# A nanobody against a cystatin domain-containing protein

The target is a cystatin domain-containing protein from Cloeon dipterum.

Target sequence: MSRVVCGGAAPARDASDEVQNVCDQVKPRVEQILGASLTQYRALKYRPQTVAGINYFVKVDTGNGNFLHLRIYKNLKGEVELSGLQEGKTELEEIEYFERHLNFD

Starting nanobody, numbered sequentially: QVQLVESGGGSVQPGESLRLSCQASGRSISNALMAWYRQAPGKQRELVARISSSGSTYYGDSAWGRFTISRDNTRNTVYLQMTSLNVEDTAVYYCNGIWVSESPKPPFSFYWGRGTQVTVSS

In silico complex, binder last:
């Protein structure tokens, strides 16, 4: 049994329009999990991780000093899905690799 | 296979309190996002409260200041303590749980209880 190196995501970068588009594709699922509509939803920073496809770890500003960290998987066919969500993040908290999970801190 | 079973509903007068319970089986709630929703007749289902695996809470506008969500991982149970109830709180209350799926597709599994009726009338 072998594993790709966990936590090997590239250094954080400013989010691009492509990253915002990836985040937008999962926004309905994010809203479903949170039970609320998000009127502000702006990707700020992200870290990509190459797998069979790409994992995106994205810091999203939802307004009023509230931030999310999202884990989003884009497969080789370009299909995008949300695979993790952390709520309760702060502005200065660095976006980092995290496992598939739901952690609202 | 996860099942969520709500209890504690009933009829009360305005100003009284109720405590709802949601017992989960099939998976531990220790890693789940748990929530209470409600649906009054003729209205859309709305979030009342949610609680993360780490205990962080969020309250919808209708619950703010009056309701408290809590979890007991050892009993695999989530609670909604409701105080200062009024007639507008009359609804079916539903327990909701969200887990990361053991398989990658779908990535999340959502489960709903059947609901428990809360009726507030004088």
């Amino acid at each position: 049994m072998s594993r790709v190196v966990c936590g090997g995501a590239a250094p954080a970068r400013d989010a691009s329009d492509e990253v915002q588009n990836v985040c937008d594709q999962v926004k309905p699922r994010v809203e479903q999990i949170l039970g609320a509509s998000l009127t502000q939803y702006r990707a700020l920073k992200y870290r990509p991780q190459t797998v069979a496809g790409i994992n995106y770890f994205v810091k999203v500003d939802t307004g009023n000093g509230n931030f999310l960290h999202l884990r989003i998987y884009k497969n080789l066919k370009g299909e995008v899905e949300l695979s993790g969500l952390q709520e309760g993040k702060t502005e200065l908290e660095e976006i980092e690799y995290f496992e598939r999970h739901l952690n609202f801190d | 296979q996860v099942q969520l079973v709500e209890s504690g509903g009933g009829s009360v007068q305005p100003g009284e309190s109720l405590r709802l319970s949601c017992q989960a089986s099939g998976r531990s709630i220790s890693n789940a996002l748990m929530a209470w929703y409600r649906q009054a007749p003729g209205k859309q289902r709305e979030l009342v409260a949610r609680i993360s695996s780490s205990g962080s809470t969020y309250y919808g506008d209708s619950a703010w200041g009056r309701f408290t969500i809590s979890r007991d991982n050892t009993r695999n149970t989530v609670y909604l303590q409701m105080t200062s109830l009024n007639v507008e709180d009359t609804a079916v209350y539903y327990c909701n749980g969200i887990w990361v799926s053991e398989s990658p597709k779908p990535p999340f599994s959502f489960y709903w209880g059947r609901g428990t009726q809360v009726t507030v009338s004088s």

All structures and binding outcomes here come from computed predictions, not measurements.

## CDR3 against the target's helix and strand

S101I, P107N and F108Q alter the nanobody's CDR3, where Ser101 grazes target Arg100, Pro107 meets target Glu81, and Phe108 lies against target Ile33, Leu82, Ser83 and Leu102. Is this mutant predicted to bind more or less avidly than the starting sequence, our working design?

Much less avidly, by prediction. No reliable complex emerges. Losing an aromatic ring from a hydrophobic patch is a plausible cause, though the mutations cannot be separated.

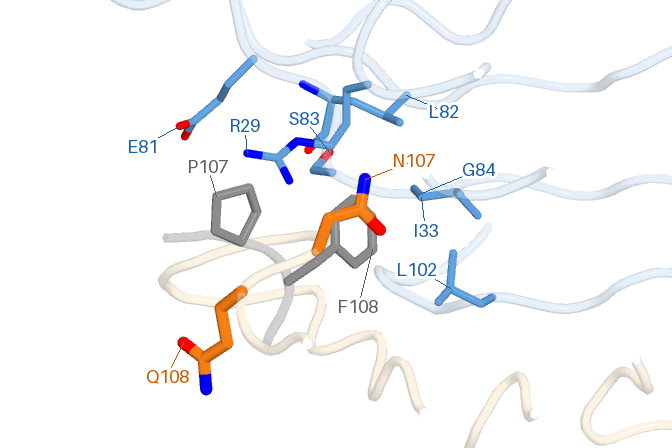
F108Q and P107N overlaid on the earlier pose near target Ile33, Glu81 and Leu82, with old side chains gray, new ones orange and target residues blue. Throughout, dashed lines are the polar contacts of just the one model drawn; the text counts only contacts that most of the models share.

Val100 rests on target Arg100 and His101, Ser101 skims that arginine, and Pro104 brushes it and target Glu81. Following V100G, S101H and P104F, how does predicted binding compare with the working design?

It is far worse, with no dependable placement. Adding glycine and removing proline may loosen the loop.

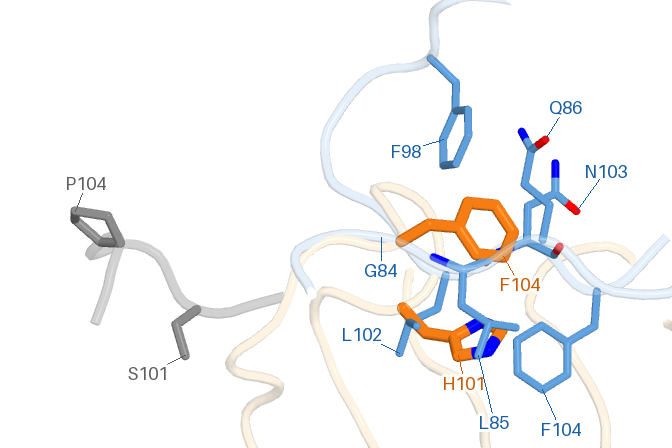
P104F and S101H overlaid on the earlier pose near target Leu85, Leu102 and Phe104.

F110Q replaces a ring lying against Arg29, Gln32 and Ile33 of the target's helix. Which better describes the mutant, a stronger or a weaker predicted binder?

A much weaker one in the model, lacking a convincing pose. Polar, flexible glutamine probably cannot replace the ring's broad nonpolar face.

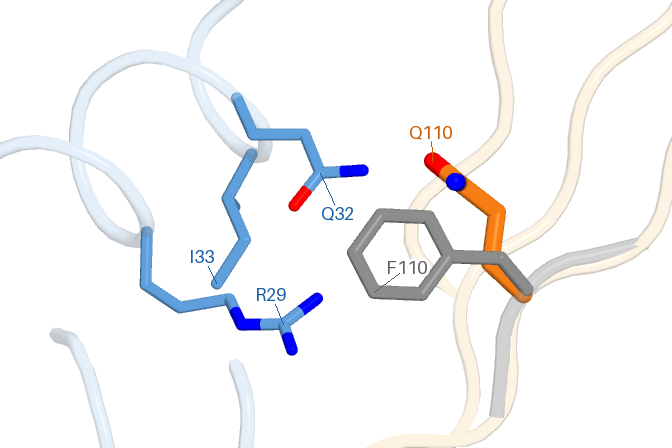
F110Q overlaid on the earlier pose beside target Arg29, Gln32 and Ile33.

## CDR1, CDR2 and the target's tail

S56F replaces a CDR2 serine that hydrogen-bonds to target Asp105. Would one anticipate weaker predicted binding than the working design's?

No, much better binding is predicted, and this becomes the working design. Phe56 settles against target Glu87 and Gly88, perhaps burying enough surface to outweigh the lost bond. CDR3 also trades several contacts, with Ser101 gaining a backbone hydrogen bond to target Arg100.

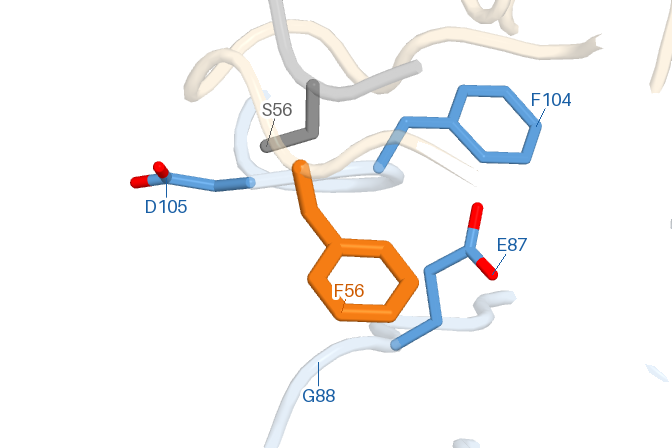
S56F among target Glu87, Gly88, Phe104 and Asp105.

S53K changes a serine that hydrogen-bonds to the backbone of target Phe104. Does the modelled mutant bind more tightly?

No, it is predicted to bind far less tightly, and its placement is uncertain. Lysine may be too long for such a close backbone approach.

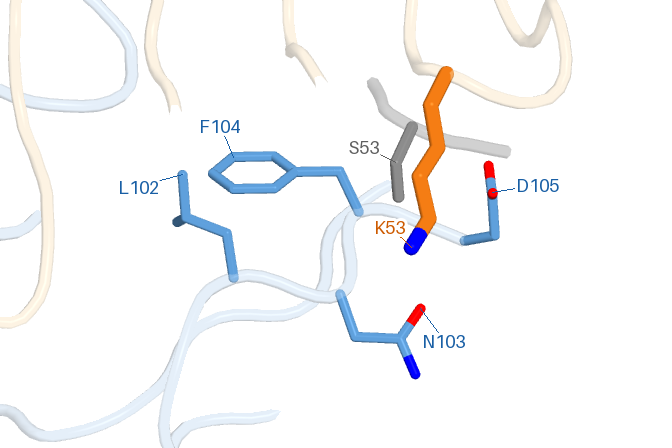
S53K beside target Asn103, Phe104 and Asp105.

A32S, L33H and S101H come together. In CDR1, Ala32 grazes target Phe104 and Leu33 contacts target Ile33 and Phe104, while Ser101 makes its backbone bond to target Arg100. Is binding predicted to be more or less avid?

Much less avid, as modelled. The pose shifts, Ser32 has no lasting contact, and His33 keeps only target Phe104, although the backbone bond survives. Histidine may be too polar for leucine's place, but it is not tested alone.

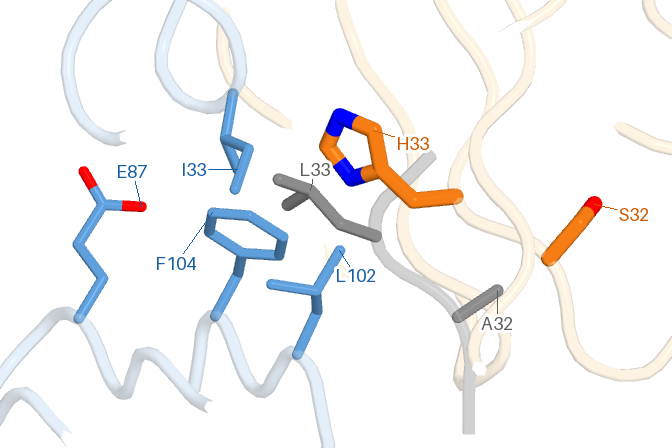
L33H and A32S near target Ile33, Leu102 and Phe104.

Ser54 leans on target Asp105, Phe56 on target Glu87 and Gly88, and Ser101 bonds to target Arg100. Following S54K, F56S and S101E, how does predicted binding compare?

It is better, and all three mutations enter the working design. Lys54 lies against target Asp105, to which Ser52 and the restored Ser56 both hydrogen-bond. Glu101 keeps the backbone bond. Each new charge sits near an opposite one on the target, which may help, although neither forms a salt bridge.

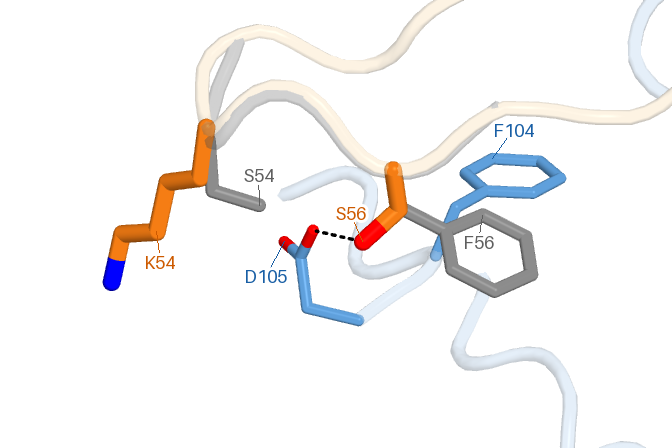
F56S and S54K beside target Phe104 and Asp105, with the old binder overlaid on the new pose.

## Charged positions in the loops

N31D, E101S and K105E affect Asn31, which has no lasting target contact, and Glu101 and Lys105, which both make backbone hydrogen bonds to target Arg100. Is this a stronger or a weaker predicted binder?

A weaker one, by prediction. Asp31 stays uninvolved and Ser101 keeps the bond, but Glu105 sits close to target Glu81. Repulsion between these acids may contribute, as may losing the charge at binder position 101.

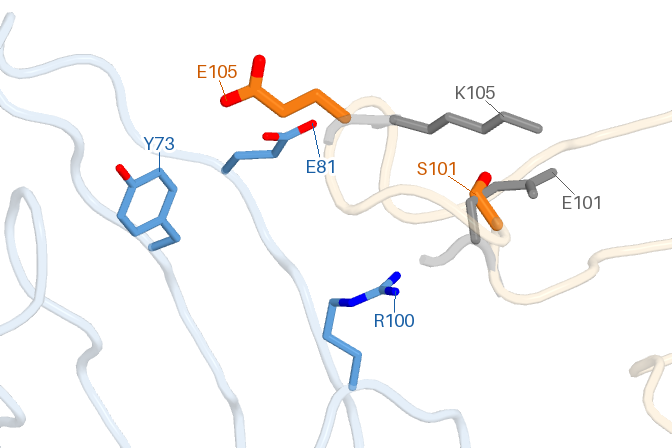
K105E and E101S near target Tyr73, Glu81 and Arg100.

Arg50 hydrogen-bonds to the backbone of target Leu34 and rests on target Phe104, Lys54 meets target Asp105, and Phe110 covers the helix. Would one anticipate weaker predicted binding after R50N, K54E and F110Y?

Yes, much weaker binding is predicted, with no credible pose. Asparagine may fall short of the target's backbone, and Glu54 could repel target Asp105. The tyrosine's own effect is unknown.

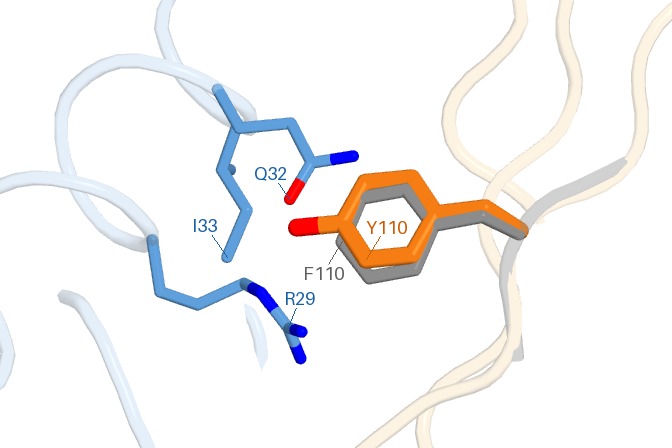
F110Y overlaid on the earlier pose beside target Arg29, Gln32 and Ile33.

R50V and K54E alter the same CDR2 contacts, while P107Y replaces a proline nestled against target Glu81, Leu82, Ser83 and Arg100. Is tighter binding predicted?

No, far looser binding is expected, without a reliable complex. Valine's side chain cannot hydrogen-bond, Glu54 again threatens repulsion, and tyrosine may crowd the strand. Any of these could be responsible.

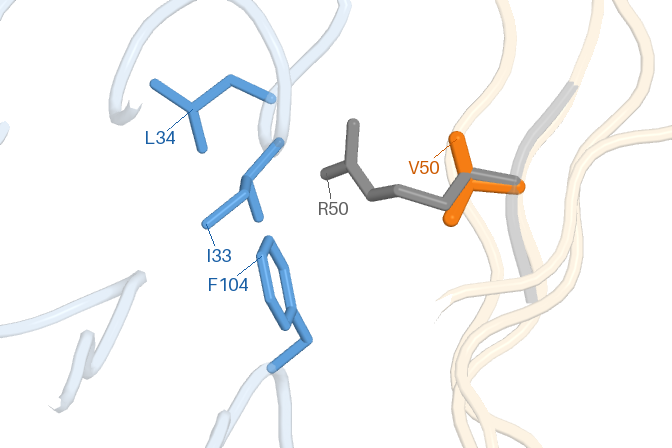
R50V overlaid on the earlier pose near target Ile33, Leu34 and Phe104.

E101S alone changes the glutamate whose backbone bonds to target Arg100. Is the mutant expected to bind more or less avidly?

Much less avidly, as computed. The bond persists, and Lys105 gains a salt bridge to target Glu79, but Ser52 loses its hydrogen bond to target Asp105 and Val100 leaves target Leu102. Glutamate's attraction to the arginine may steady the interface. The contacts do not explain why this costs more than the triple mutant containing E101S.

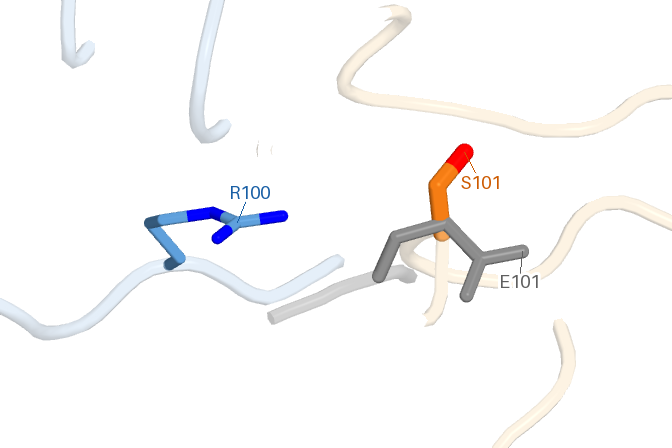
E101S beside target Arg100.

## Side-chain shape across CDR2 and CDR3

Ser56 hydrogen-bonds to target Asp105, Phe108 fills the hydrophobic patch around target Leu82, and Phe110 covers the helix. Following S56R, F108L and F110M, how does predicted binding compare?

It is far worse. Arg56 bonds to the backbone of target Phe104 and Asp105, but Leu108 loses target Ile33 and Ser83, and Met110 also loses Ile33. Hydrophobicity without the rings may be insufficient, though the arginine could share the blame.

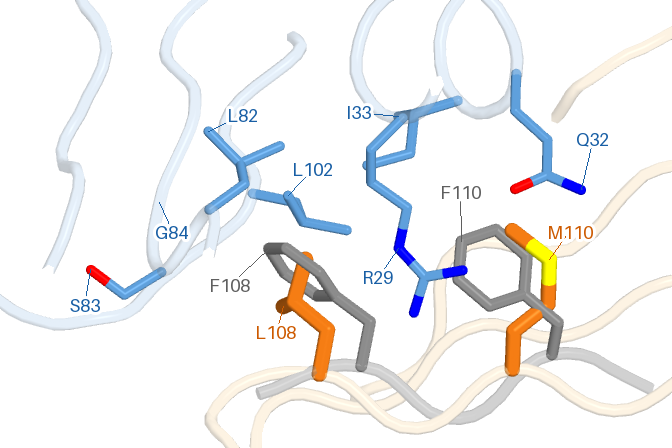
F108L and F110M against target Arg29, Ile33, Leu82 and Leu102.

R50W replaces the arginine that reaches the backbone of target Leu34 and leans on target Phe104. Is the result a stronger or a weaker predicted binder?

A much weaker one in the model, with no trustworthy pose. Like asparagine and valine, tryptophan probably cannot reproduce arginine's flexible reach and charged, hydrogen-bonding tip.

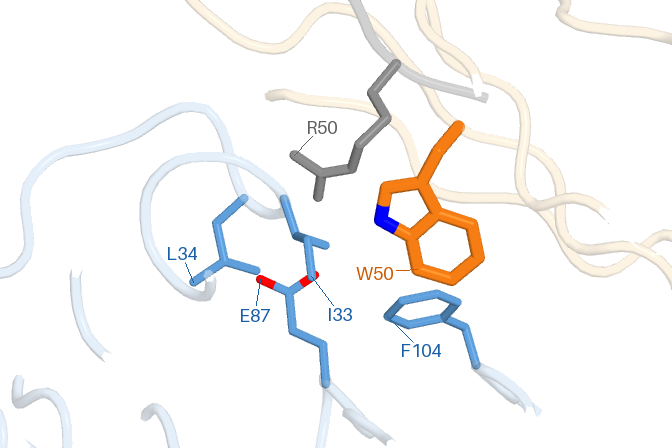
R50W near target Leu34, Glu87 and Phe104.

P107A trims the proline touching target Glu81, Leu82, Ser83 and Arg100. Would one anticipate weaker predicted binding?

Yes, weaker binding is predicted. Ala107 makes a backbone hydrogen bond to target Glu81 but packs only against target Ser83, and Lys105 loses its bond to target Arg100. Proline likely supplies both contact surface and loop shape.

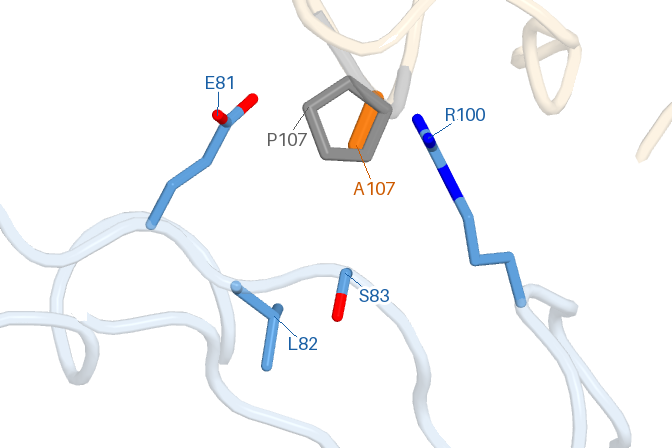
P107A beside target Glu81, Leu82, Ser83 and Arg100.

I98V shortens a side chain touching target Ile33 and Leu102, while E101S and K105P change two residues with backbone bonds to target Arg100. Does the modelled mutant bind more tightly?

No, it is expected to bind far less tightly. Val98 only brushes target Phe104, Pro105 skims target Glu81, and Ser101 has no stable contact. Since E101S is costly alone, the other mutations cannot be judged.

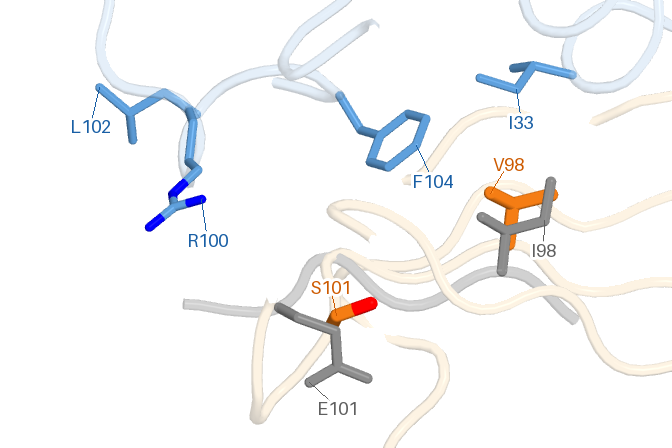
I98V and E101S near target Ile33, Arg100, Leu102 and Phe104.

E102P and P106Q change residues that graze target Arg100, with Pro106 also brushing target Glu81, and F108Q replaces the ring in the hydrophobic patch. Is binding predicted to be more or less avid?

Much less avid, as modelled, with no settled placement. Both mutants carrying F108Q fare this way, suggesting that the ring matters, although relocating a proline could also distort CDR3.

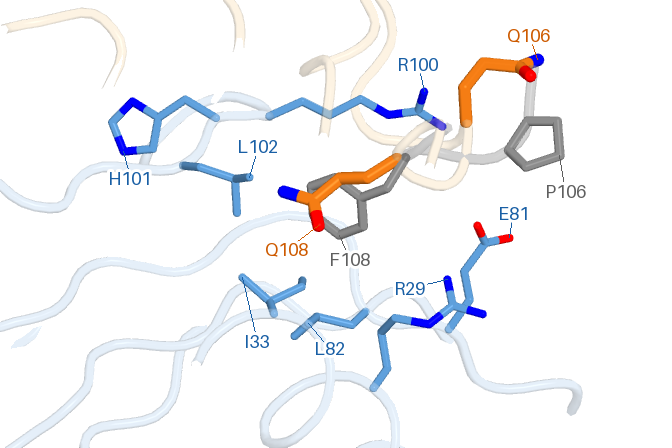
F108Q and P106Q overlaid on the earlier pose near target Ile33, Glu81, Leu82 and Leu102.

Pro107 sits against target Glu81, Leu82, Ser83 and Arg100. Following P107E, how does predicted binding compare?

It is far worse. Glu107 makes no lasting contact, and new salt bridges from Glu102 to target Arg100 and Lys105 to target Glu81 do not compensate. Beyond removing the proline ring, glutamate may be repelled by target Glu81, which would explain why it costs more than alanine.

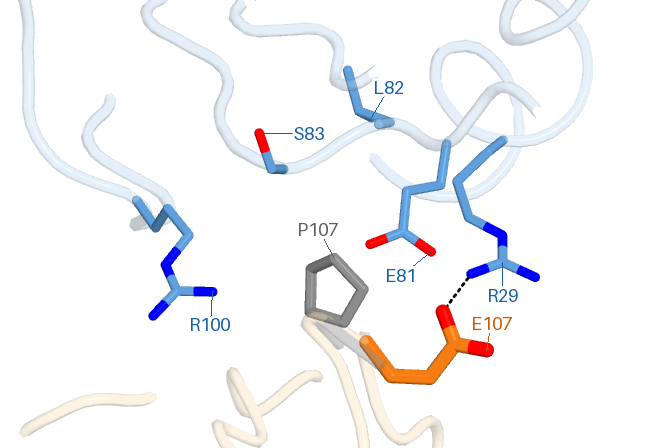
P107E near target Glu81, Leu82, Ser83 and Arg100.

L33F, S103T and F108Y enlarge three residues: Leu33 touches target Leu102 and Phe104, Ser103 skims target Arg100, and Phe108 fills the hydrophobic patch. Is this a stronger or a weaker predicted binder?

A much weaker one, by prediction, without a dependable complex. Extra bulk or a buried hydroxyl may spoil a close fit, but no mutation is isolated.

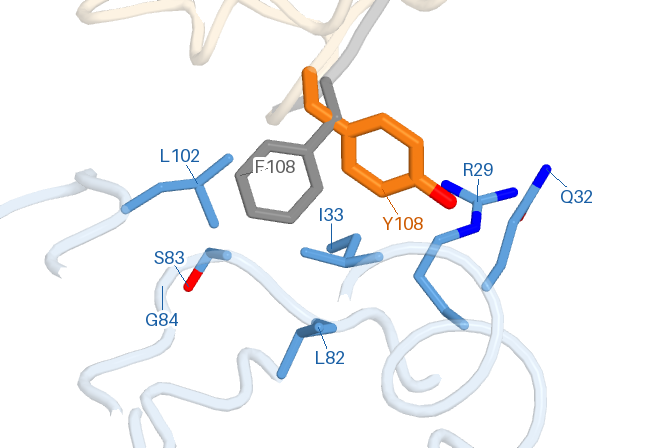
F108Y overlaid on the earlier pose among target Ile33, Leu82, Ser83 and Leu102.

## What the target wants from a binder

The best design is the S54K, F56S and S101E mutant, which differs from the start only by S54K and S101E. It is predicted to bind far better than the start, with a confidently modelled interface.

Its sequence: QVQLVESGGGSVQPGESLRLSCQASGRSISNALMAWYRQAPGKQRELVARISSKGSTYYGDSAWGRFTISRDNTRNTVYLQMTSLNVEDTAVYYCNGIWVEESPKPPFSFYWGRGTQVTVSS

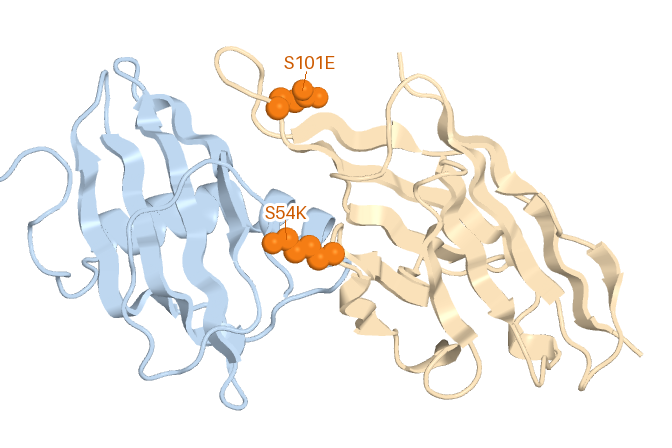
The whole final complex, with the target pale blue, the binder pale orange and side chains that differ from the start as orange spheres.

The predictions favor nonpolar cover for target Ile33, Leu82, Leu102 and Phe104. Binder Phe110 lies on the helix and Pro107 on the strand, and both resist the single substitutions tried. Phe108, Leu33, Ile98 and Val100 complete this surface, though they are changed only in combinations.

Around it, the predictions favor binder Arg50 reaching the backbone of target Leu34, a small serine at 53, and glutamate at 101 near target Arg100. Target Asp105 is well served by binder Ser52, Lys54 and Ser56, although phenylalanine at 56 also helps in the starting background.

They argue against polar replacements for the CDR3 phenylalanines, long side chains at binder position 53, and acids facing target Glu81 or Asp105. New hydrogen bonds and salt bridges do not by themselves make up for lost packing in these models.